The starting design is an antibody Fv set against the acyl carrier protein AcpXL of Pseudomonas. All structures here are models, and every effect on binding is a prediction drawn from them, not a measurement.

Target sequence: MSASVTEICIESEVIKLLSGYFSTIQRKISRHSRLVEDLNLDSVDVVEIIMIVDEAFNVELPSHEVEAWRSVVDIIHSVEAARGA

Starting design: VH: EVQLQESGPSLVKPSQTLSLTCSVTGDSVTRRARSWIRKFPGNKLEYMGYILPDGRINYHPSLKSRISITRDTSKNQYYLQLNSVTTEDTATYYCASGIETVWGAGTTVTVSS VL: DIVLTQSPATLSVTPGDSVSLSCRASQSVNTRLHWYQQKSHESPRLLIKYASTLESGIPSRFSGSGSGTDFTLSINSVETEDFGMYFCQQVRTPNRTFGGGTKLEIK

Predicted complex (target, then binder):
């Protein structure tokens, strides 16, 4: 698998944002971290994470993609798609 | 159960600084986005600004030169400071969280000489 | 700033009526719009997030629809506890602007 420098930067920035957001969790966040099972994501978290990500990347994440999020990699992919559009 | 409670003066003189405290119980002040919203006489709501769990802040542009939102994790509180108030700042002030799933009861502040 | 215009300003109804409240944005907010209820002497309560998603604990007689600039909050069979103020809020921009409100009152 190859990744561009842009994709690596997006992944690392998303993980950084989520690590700051979930700072009380004593667990390293990775692209494979499951949002509900590993991070205890709830519906308020979804709203707050959308706001953080939209602002940080100057994007507007589509609500239908957000509803399908299951792991951190899904968030990364949503940001990549929104930046590439 | 998460609860928010505003505290501070009910009367402030023009040109002074309005300082309000929101006490958070039931979670850590860093768990959620924390905001201040005010309701003017006449039922007009204004979103004043917020601080996110990771510390990012946004202020309403009309207030940016005189507003400050901060928090203190050791006291589990967050704060509103509004400088150089005028009678137009008379309002009921709410602290709110979770964008905006939880609200305090509100505190009415009158700016009058 | 995005201006939200709510109409009507006041809506007088009998319990059991079904009603629709309008919110119109001065520019597109996509689906980034929330609805709040504020009863007399109470704090606002979130009803609908992102135009159409019902907040947990809110009765199913409430629903939201719309996208872009035109949004509707619907209440199927108004109950006596529903009277009060209703506000829309755009959440597309960080300013998170509120509409001027609609007062729902008993006829």
């Amino acid at each position: 698998m190859s990744a561009s420098v842009t994709e690596i930067c997006i992944e690392s920035e998303v993980i950084k944002l989520l690590s700051g957001y979930f700072s009380t969790i004593q667990r390293k966040i990775s692209r494979h971290s499951r949002l509900v099972e590993d991070l205890n994501l709830d519906s308020v978290d979804v709203v707050e994470i959308i706001m953080i990500v939209d602002e940080a990347f100057n994007v507007e994440l589509p609500s239908h993609e957000v509803e399908a999020w299951r792991s951190v990699v899904d968030i990364i992919h949503s940001v990549e798609a929104a930046r590439g559009a | 159960e998460v609860q928010l409670q505003e505290s501070g003066p009910s009367l402030v003189k023009p040109s002074q600084t309005l300082s309000l405290t929101c006490s958070v119980t039931g979670d850590s002040v860093t768990r959620r986005a924390r905001s201040w919203i005010r309701k003017f006489p006449g039922n007009k709501l204004e979103y004043m600004g917020y601080i996110l769990p990771d510390g990012r802040i946004n202020y309403h542009p009309s207030l940016k030169s005189r507003i400050s939102i901060t928090r203190d994790t050791s006291k589990n509180q967050y704060y509103l400071q509004l400088n150089s108030v005028t009678t137009e700042d008379t309002a009921t002030y709410y602290c709110a969280s979770g964008i905006e799933t939880v609200w305090g009861a509100g505190t009415t502040v009158t700016v009058s000489s | 700033d995005i201006v939200l215009t709510q109409s009507p300003a006041t809506l007088s109804v009998t319990p059991g009526d079904s009603v629709s409240l309008s919110c119109r944005a001065s520019q597109s907010v996509n689906t980034r719009l929330h609805w709040y209820q504020q009863k007399s002497h109470e704090s606002p309560r979130l009803l609908i997030k992102y135009a159409s998603t019902l907040e947990s604990g809110i009765p199913s007689r409430f629903s939201g629809s719309g996208s872009g600039t035109d949004f509707t909050l619907s209440i199927n069979s108004v109950e006596t506890e529903d009277f009060g103020m209703y506000f829309c809020q755009q959440v597309r921009t960080p300013n998170r602007t509120f509409g001027g409100g609609t007062k729902l009152e008993i006829k």

Numbering is sequential along each chain. Binder residues carry the prefix VH or VL, and all others belong to the target.

The Fv sits over a target helix that mixes acidic and hydrophobic side chains. At one end, VH R31 and VH R32 form salt bridges with D42 and D45, and the backbone of VH A33 hydrogen-bonds to E48. In the middle, VH I99, VH Y50, VH L52 and VL Y50 cover V47, I50, M51 and I52. At the far end, VL R32 pairs with D54, and VL R92 with E60 in the following loop. Each mutant is compared with the parent sequence, the best design up to that point.

## Mutant 1

If VH N58→I and VH I99→P are introduced, predicted binding falls sharply. No reliable pose is found for the mutant. In the parent, VH N58 only grazes E55, whereas VH I99, in CDR-H3, lies against V47, E48 and M51. Proline has less reach and constrains the backbone, so it plausibly disturbs this central packing, although the mutations are not tested separately.

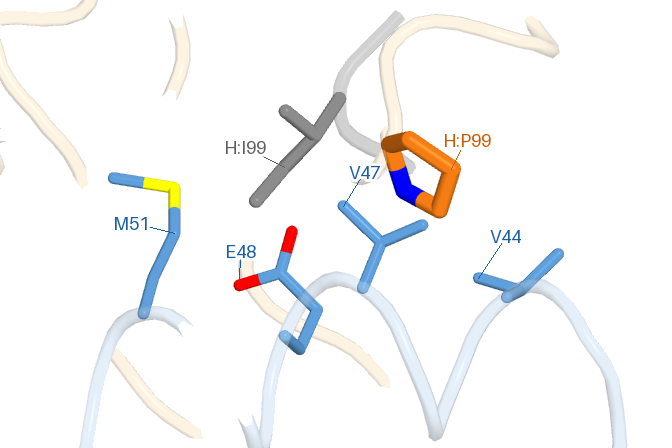
VH I99→P beside V44, V47, E48 and M51, with the old side chain in gray, the new one in orange and target residues in blue. These views use one predicted model apiece and draw its polar contacts as dashes; the description keeps to bonds found in a majority of the models.

## Mutant 2

The VH A33→K and VL R92→N changes seem to hurt considerably in the prediction. VH A33 fits against E48 and bonds to it through the backbone, while VL R92 forms a salt bridge with E60. Lysine might complement E48 in charge but may be too long for so close an approach, and asparagine cannot form a salt bridge. With no credible mutant pose, both explanations are inferences.

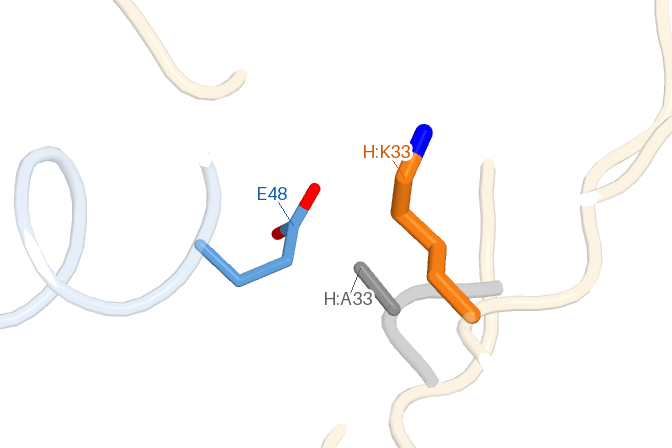
VH A33→K next to E48.

## Mutant 3

With VL R32→Y and VL Y50→W, computed binding deteriorates markedly relative to the parent sequence. VL R32 ordinarily pairs with D54, leans on E60 and hydrogen-bonds to the L61 backbone, and VL Y50 rests on V47 and I50. The mutant cannot be placed with confidence. Tryptophan may crowd the helix, perhaps compounding the loss of positive charge nearby.

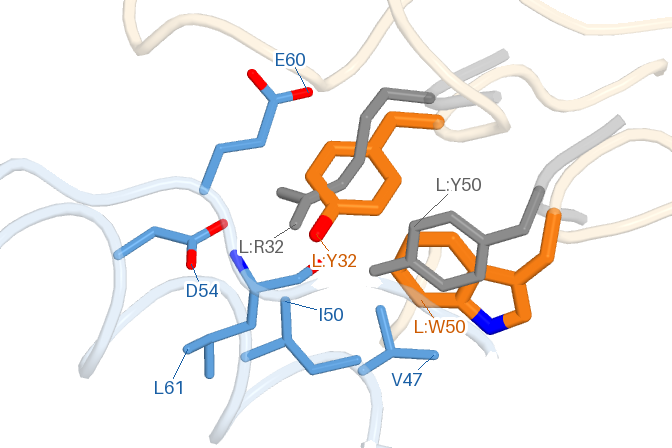
VL R32→Y and VL Y50→W overlaid on the parent pose, with V47, I50, D54, E60 and L61.

## Mutant 4

Once VH Y50→R and VH G98→K are in the sequence, affinity is expected to be far lower. The complex is not convincingly modeled. Arginine replaces a ring lying on the nonpolar M51, and lysine adds a long side chain where glycine just brushes V44 and E48. Although the target is acidic, these positions may offer little room or solvent for charged groups.

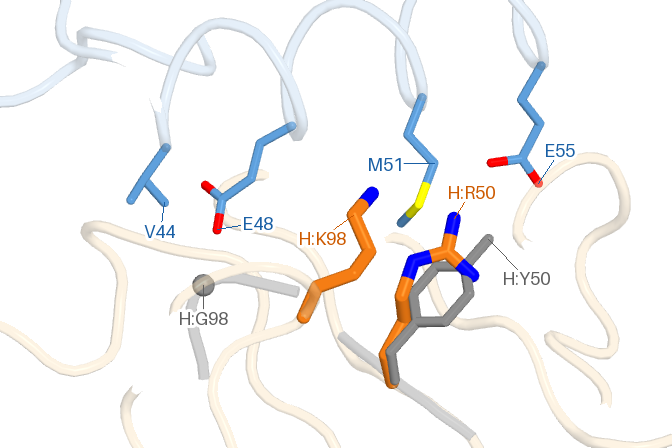
VH Y50→R and VH G98→K superposed on the parent pose, near V44, E48, M51 and E55.

## Mutant 5

The VH T30→V, VH R31→F variant is predicted to be much less able to bind the target. It yields no dependable pose. VH T30 has only glancing contact with T24, but VH R31 bridges to D42 and D45. Phenylalanine offers those carboxylates neither charge nor hydrogen bonds, making it the likelier cause.

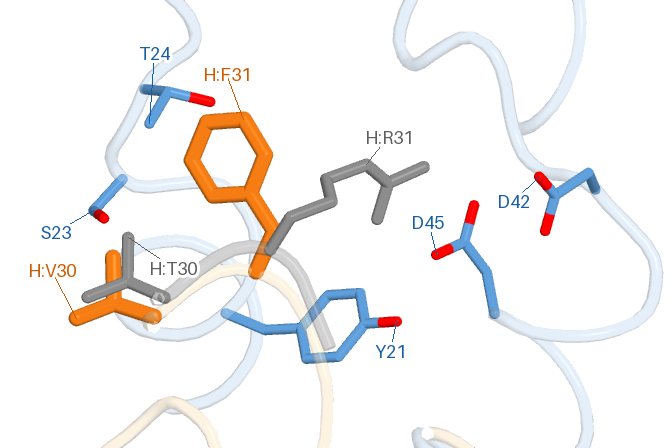
VH T30→V and VH R31→F placed on the parent pose, with Y21, T24, D42 and D45.

## Mutant 6

In this binder, VH P53→G with VL R92→I reduces modeled binding. VH P53 packs against Y21, whereas glycine keeps no stable contact with the target and probably loosens CDR-H2. VL I92 still lies against E60 but cannot reproduce the salt bridge. Either loss could account for the decline.

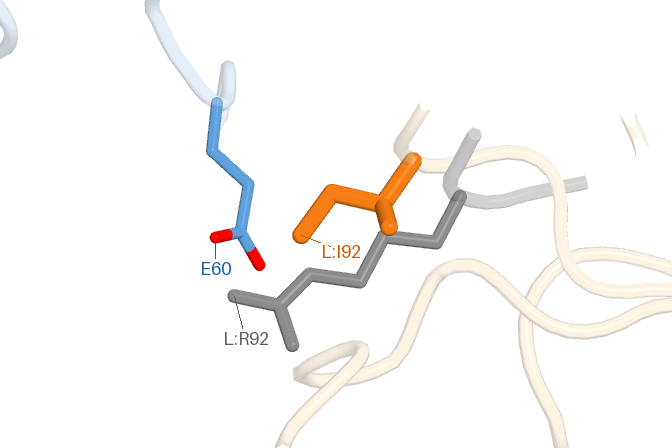
VL R92→I beside E60.

## Mutant 7

If VL R32→F and VL R92→L are made together, predicted binding drops steeply. No trustworthy pose remains. Both arginines facing the acidic D54 and E60 become hydrocarbon side chains, and the hydrogen bond from VL R32 to the L61 backbone has no side-chain donor to replace it. This end of the site probably needs polar partners.

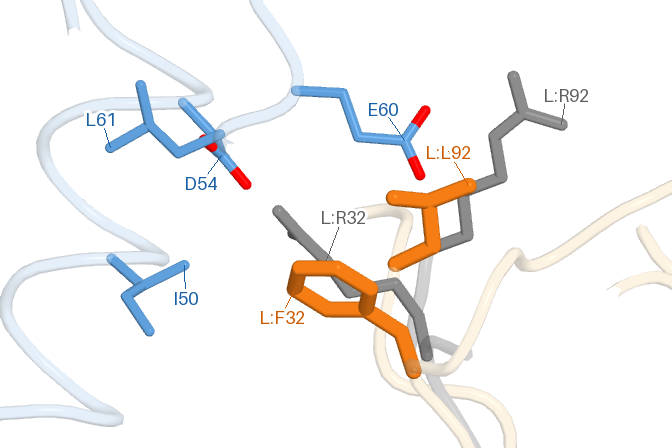
VL R32→F and VL R92→L overlaid on the parent pose, with I50, D54, E60 and L61.

## Mutant 8

The VH L52→Y and VL R32→Y changes seem to have little net effect on computed binding. The parent is retained. VH Y52 packs on I52 as leucine does. VL Y32 keeps the hydrogen bond to the L61 backbone but gives up the D54 salt bridge and E60 packing, and VH Y50 loses touch with M51. That salt bridge therefore appears dispensable here, though gains and losses may cancel. The result also casts suspicion on VL W50 in mutant 3, which shares VL Y32.

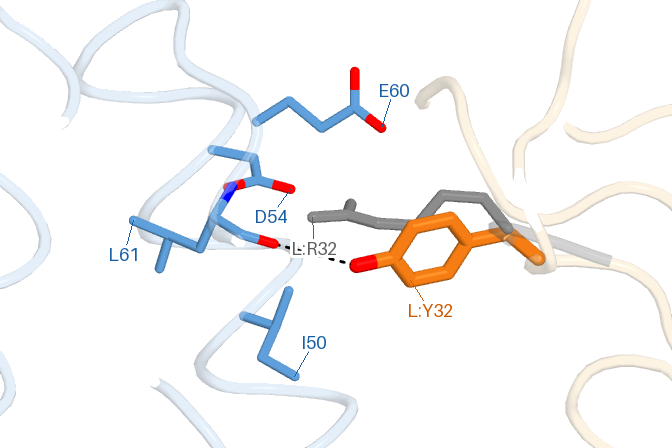
VL R32→Y among I50, D54, E60 and L61.

## Mutant 9

With VH R56→E and VL Y50→R, modeled binding deteriorates severely against the parent sequence. The pose becomes too uncertain to interpret. Arginine is a poor chemical match for V47 and I50, which VL Y50 covers. VH R56 only skims L17, I52 and A56, but reversing its charge could add repulsion from an acidic target.

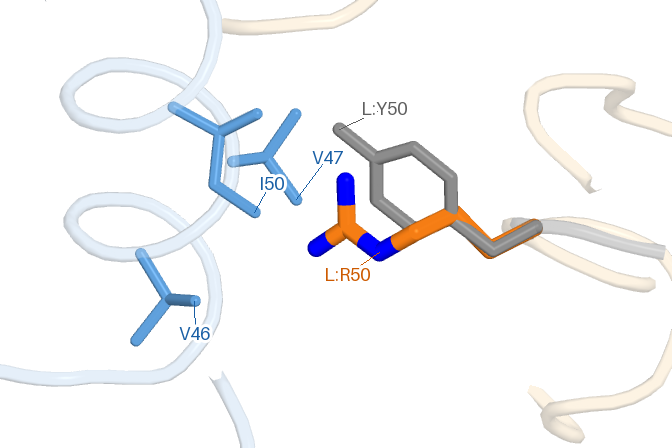
VL Y50→R superposed on the parent pose, facing V46, V47 and I50.

## Mutant 10

Once VH R32→W and VH L52→S are present, affinity is expected to be much lower. The mutant has no well-defined placement. VH R32 both bridges to D42 and D45 and packs along V44 and E48, a dual role that a bulky neutral ring is unlikely to fill. Serine, meanwhile, is probably too small and polar to cover I52 as VH L52 does.

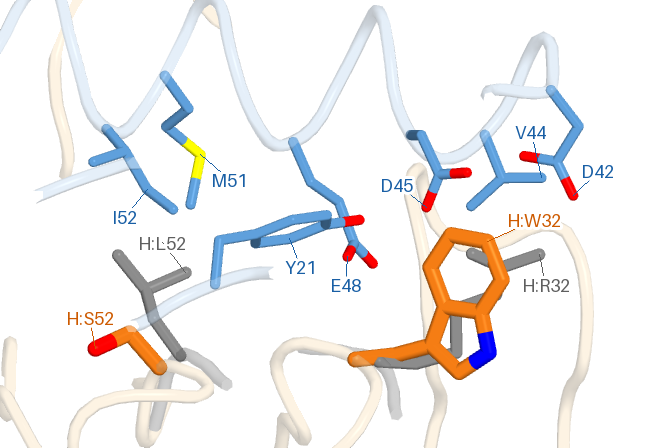
VH R32→W and VH L52→S placed on the parent pose, with D42, V44, D45, E48 and I52.

## Mutant 11

The VH R32→M, VL N30→Y variant is predicted to leave the binder far less able to bind. No secure pose emerges. Methionine resembles the flexible stem of arginine but lacks the charge that engages D42 and D45. Alongside mutant 10, this suggests the charge matters, although replacing VL N30, which hydrogen-bonds to E60, may also contribute.

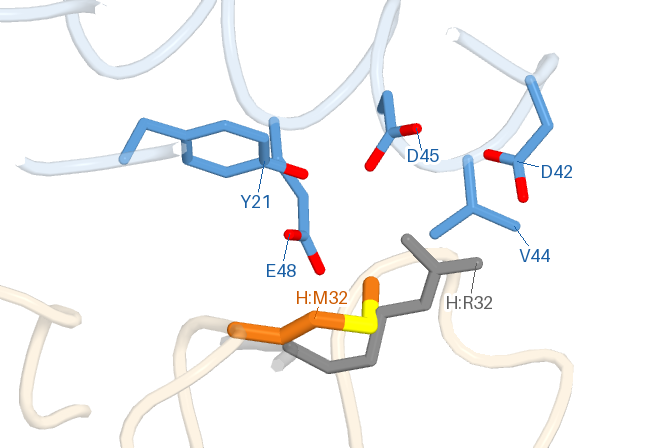
VH R32→M overlaid on the parent pose, near D42, V44, D45 and E48.

## Mutant 12

In this binder, VH R56→K with VL Y50→M boosts predicted binding. Both mutations are carried forward in the new parent sequence. VH K56 preserves the positive charge and only grazes L17. VL M50 packs on I50, where tyrosine reached V47 as well; elsewhere, VL V91 meets M51 and VH Y50 leaves it. These exchanges do not clearly explain the gain. A flexible, nonpolar methionine may fit the helix better than tyrosine, tryptophan or arginine, but its effect is not isolated.

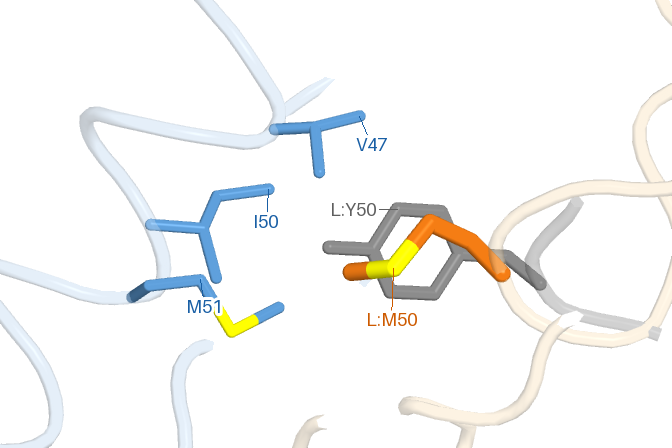
VL Y50→M beside V47, I50 and M51.

## Mutant 13

If VH I99→L and VH T101→S are added, computed binding goes down. VH L99 retains V47 and M51 but loses E48, and VH S101 scarcely reaches V44, against which threonine packs. VL R96 replaces VL V91 at M51. Both mutations remove β-branching, so the fit of CDR-H3 seems to depend on shape as well as chemical class.

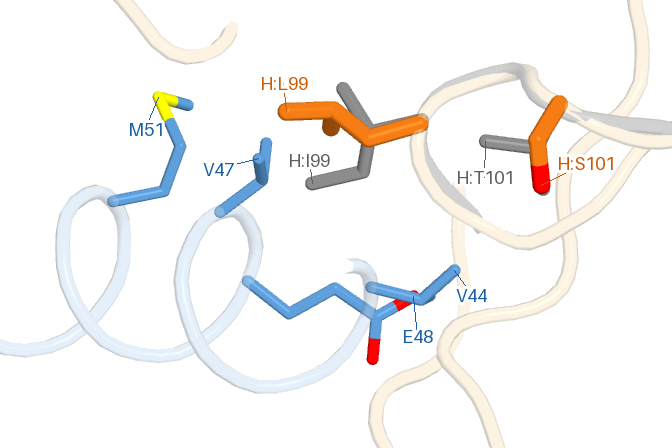
VH I99→L and VH T101→S with V44, V47, E48 and M51.

## Mutant 14

The VH Y50→F and VH L52→F changes seem to help, according to the prediction. This mutant becomes the parent sequence. VH Y50 had been left just brushing E55, whereas VH F50 packs on M51, and VH F52 spans M51 and I52 where leucine covered only I52. VL P94 also reaches M51 and VH R32 packs on E48, while the contacts of VL M50 with I50 and VL V91 with M51 lapse. Nonpolar rings around M51 plausibly bury this patch more fully, though neither can be credited alone.

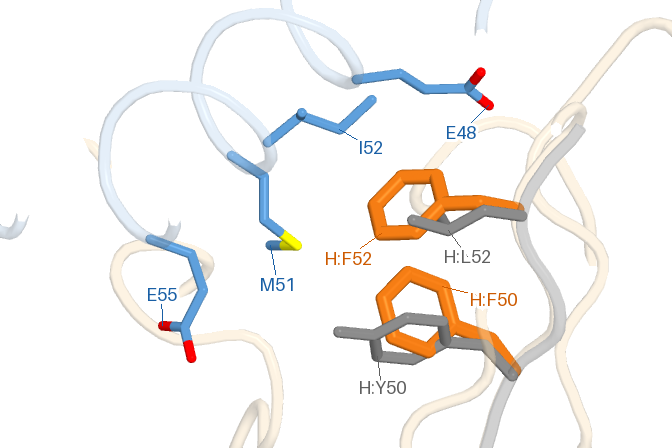
VH Y50→F and VH L52→F around E48, M51, I52 and E55.

## Mutant 15

With VH R31→Y and VL R32→W, predicted binding deteriorates greatly relative to the parent sequence. The pose shifts. VH Y31 rests on T24 instead of bridging to D42 and D45, and VL W32 packs on I50 and V66, abandoning D54 and the L61 backbone. VH R32 loses D42 and V44 while gaining a salt bridge with E48; VL T31 loses its hydrogen bond to S63, and VL V91 meets V47. The new contacts apparently cannot replace the polar anchors at both ends of the site.

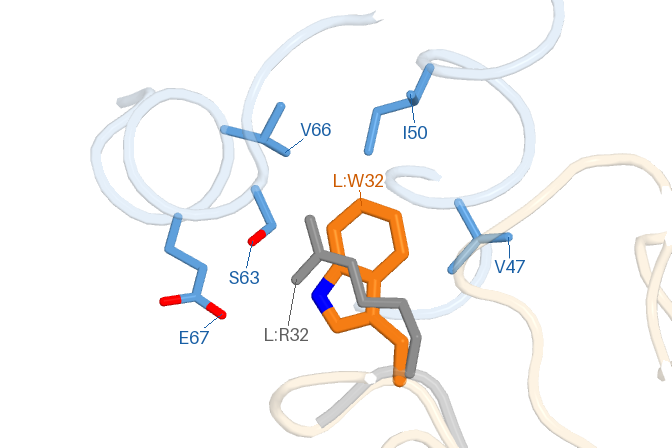
VL R32→W near V47, I50, S63 and V66, with the parent binder laid onto the mutant's pose.

## Final design and target preferences

The best design is mutant 14, which carries VH Y50→F, VH L52→F, VH R56→K and VL Y50→M. It is predicted to bind far better than the starting design, and its interface is modeled with moderate confidence.

Final design: VH: EVQLQESGPSLVKPSQTLSLTCSVTGDSVTRRARSWIRKFPGNKLEYMGFIFPDGKINYHPSLKSRISITRDTSKNQYYLQLNSVTTEDTATYYCASGIETVWGAGTTVTVSS VL: DIVLTQSPATLSVTPGDSVSLSCRASQSVNTRLHWYQQKSHESPRLLIKMASTLESGIPSRFSGSGSGTDFTLSINSVETEDFGMYFCQQVRTPNRTFGGGTKLEIK

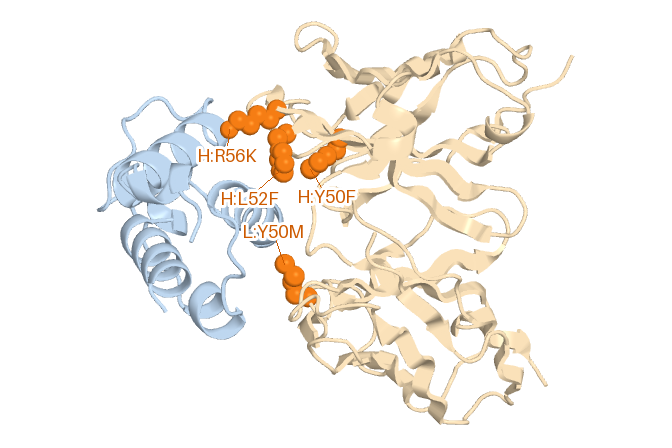
The whole final complex, with the target in pale blue, the binder in pale orange and side chains that differ from the start as orange spheres.

The predictions favor a nonpolar center flanked by positive charge, with the caveat that all mutations are tested in pairs. The center suits phenylalanine at VH 50 and VH 52 over M51 and I52, isoleucine at VH 99 over V47 and M51, and methionine at VL 50, which rests on V47 in the final model. Arginines at VH 31 and VH 32 engage D42 and D45, while arginine at VL 92 engages E60 and, in the final model, D54. VL 32 appears to need a hydrogen-bond donor for the L61 backbone, with arginine retained and tyrosine tolerated in one pairing. Small residues at VH 33 and VH 98 let the backbone bond to E48, and VH P53 and VH T101 supply packing on Y21 and V44.

The models argue against trading the flanking arginines for hydrophobic side chains, placing charge or excess bulk against the middle of the helix, and shrinking or reshaping the residues that already pack there.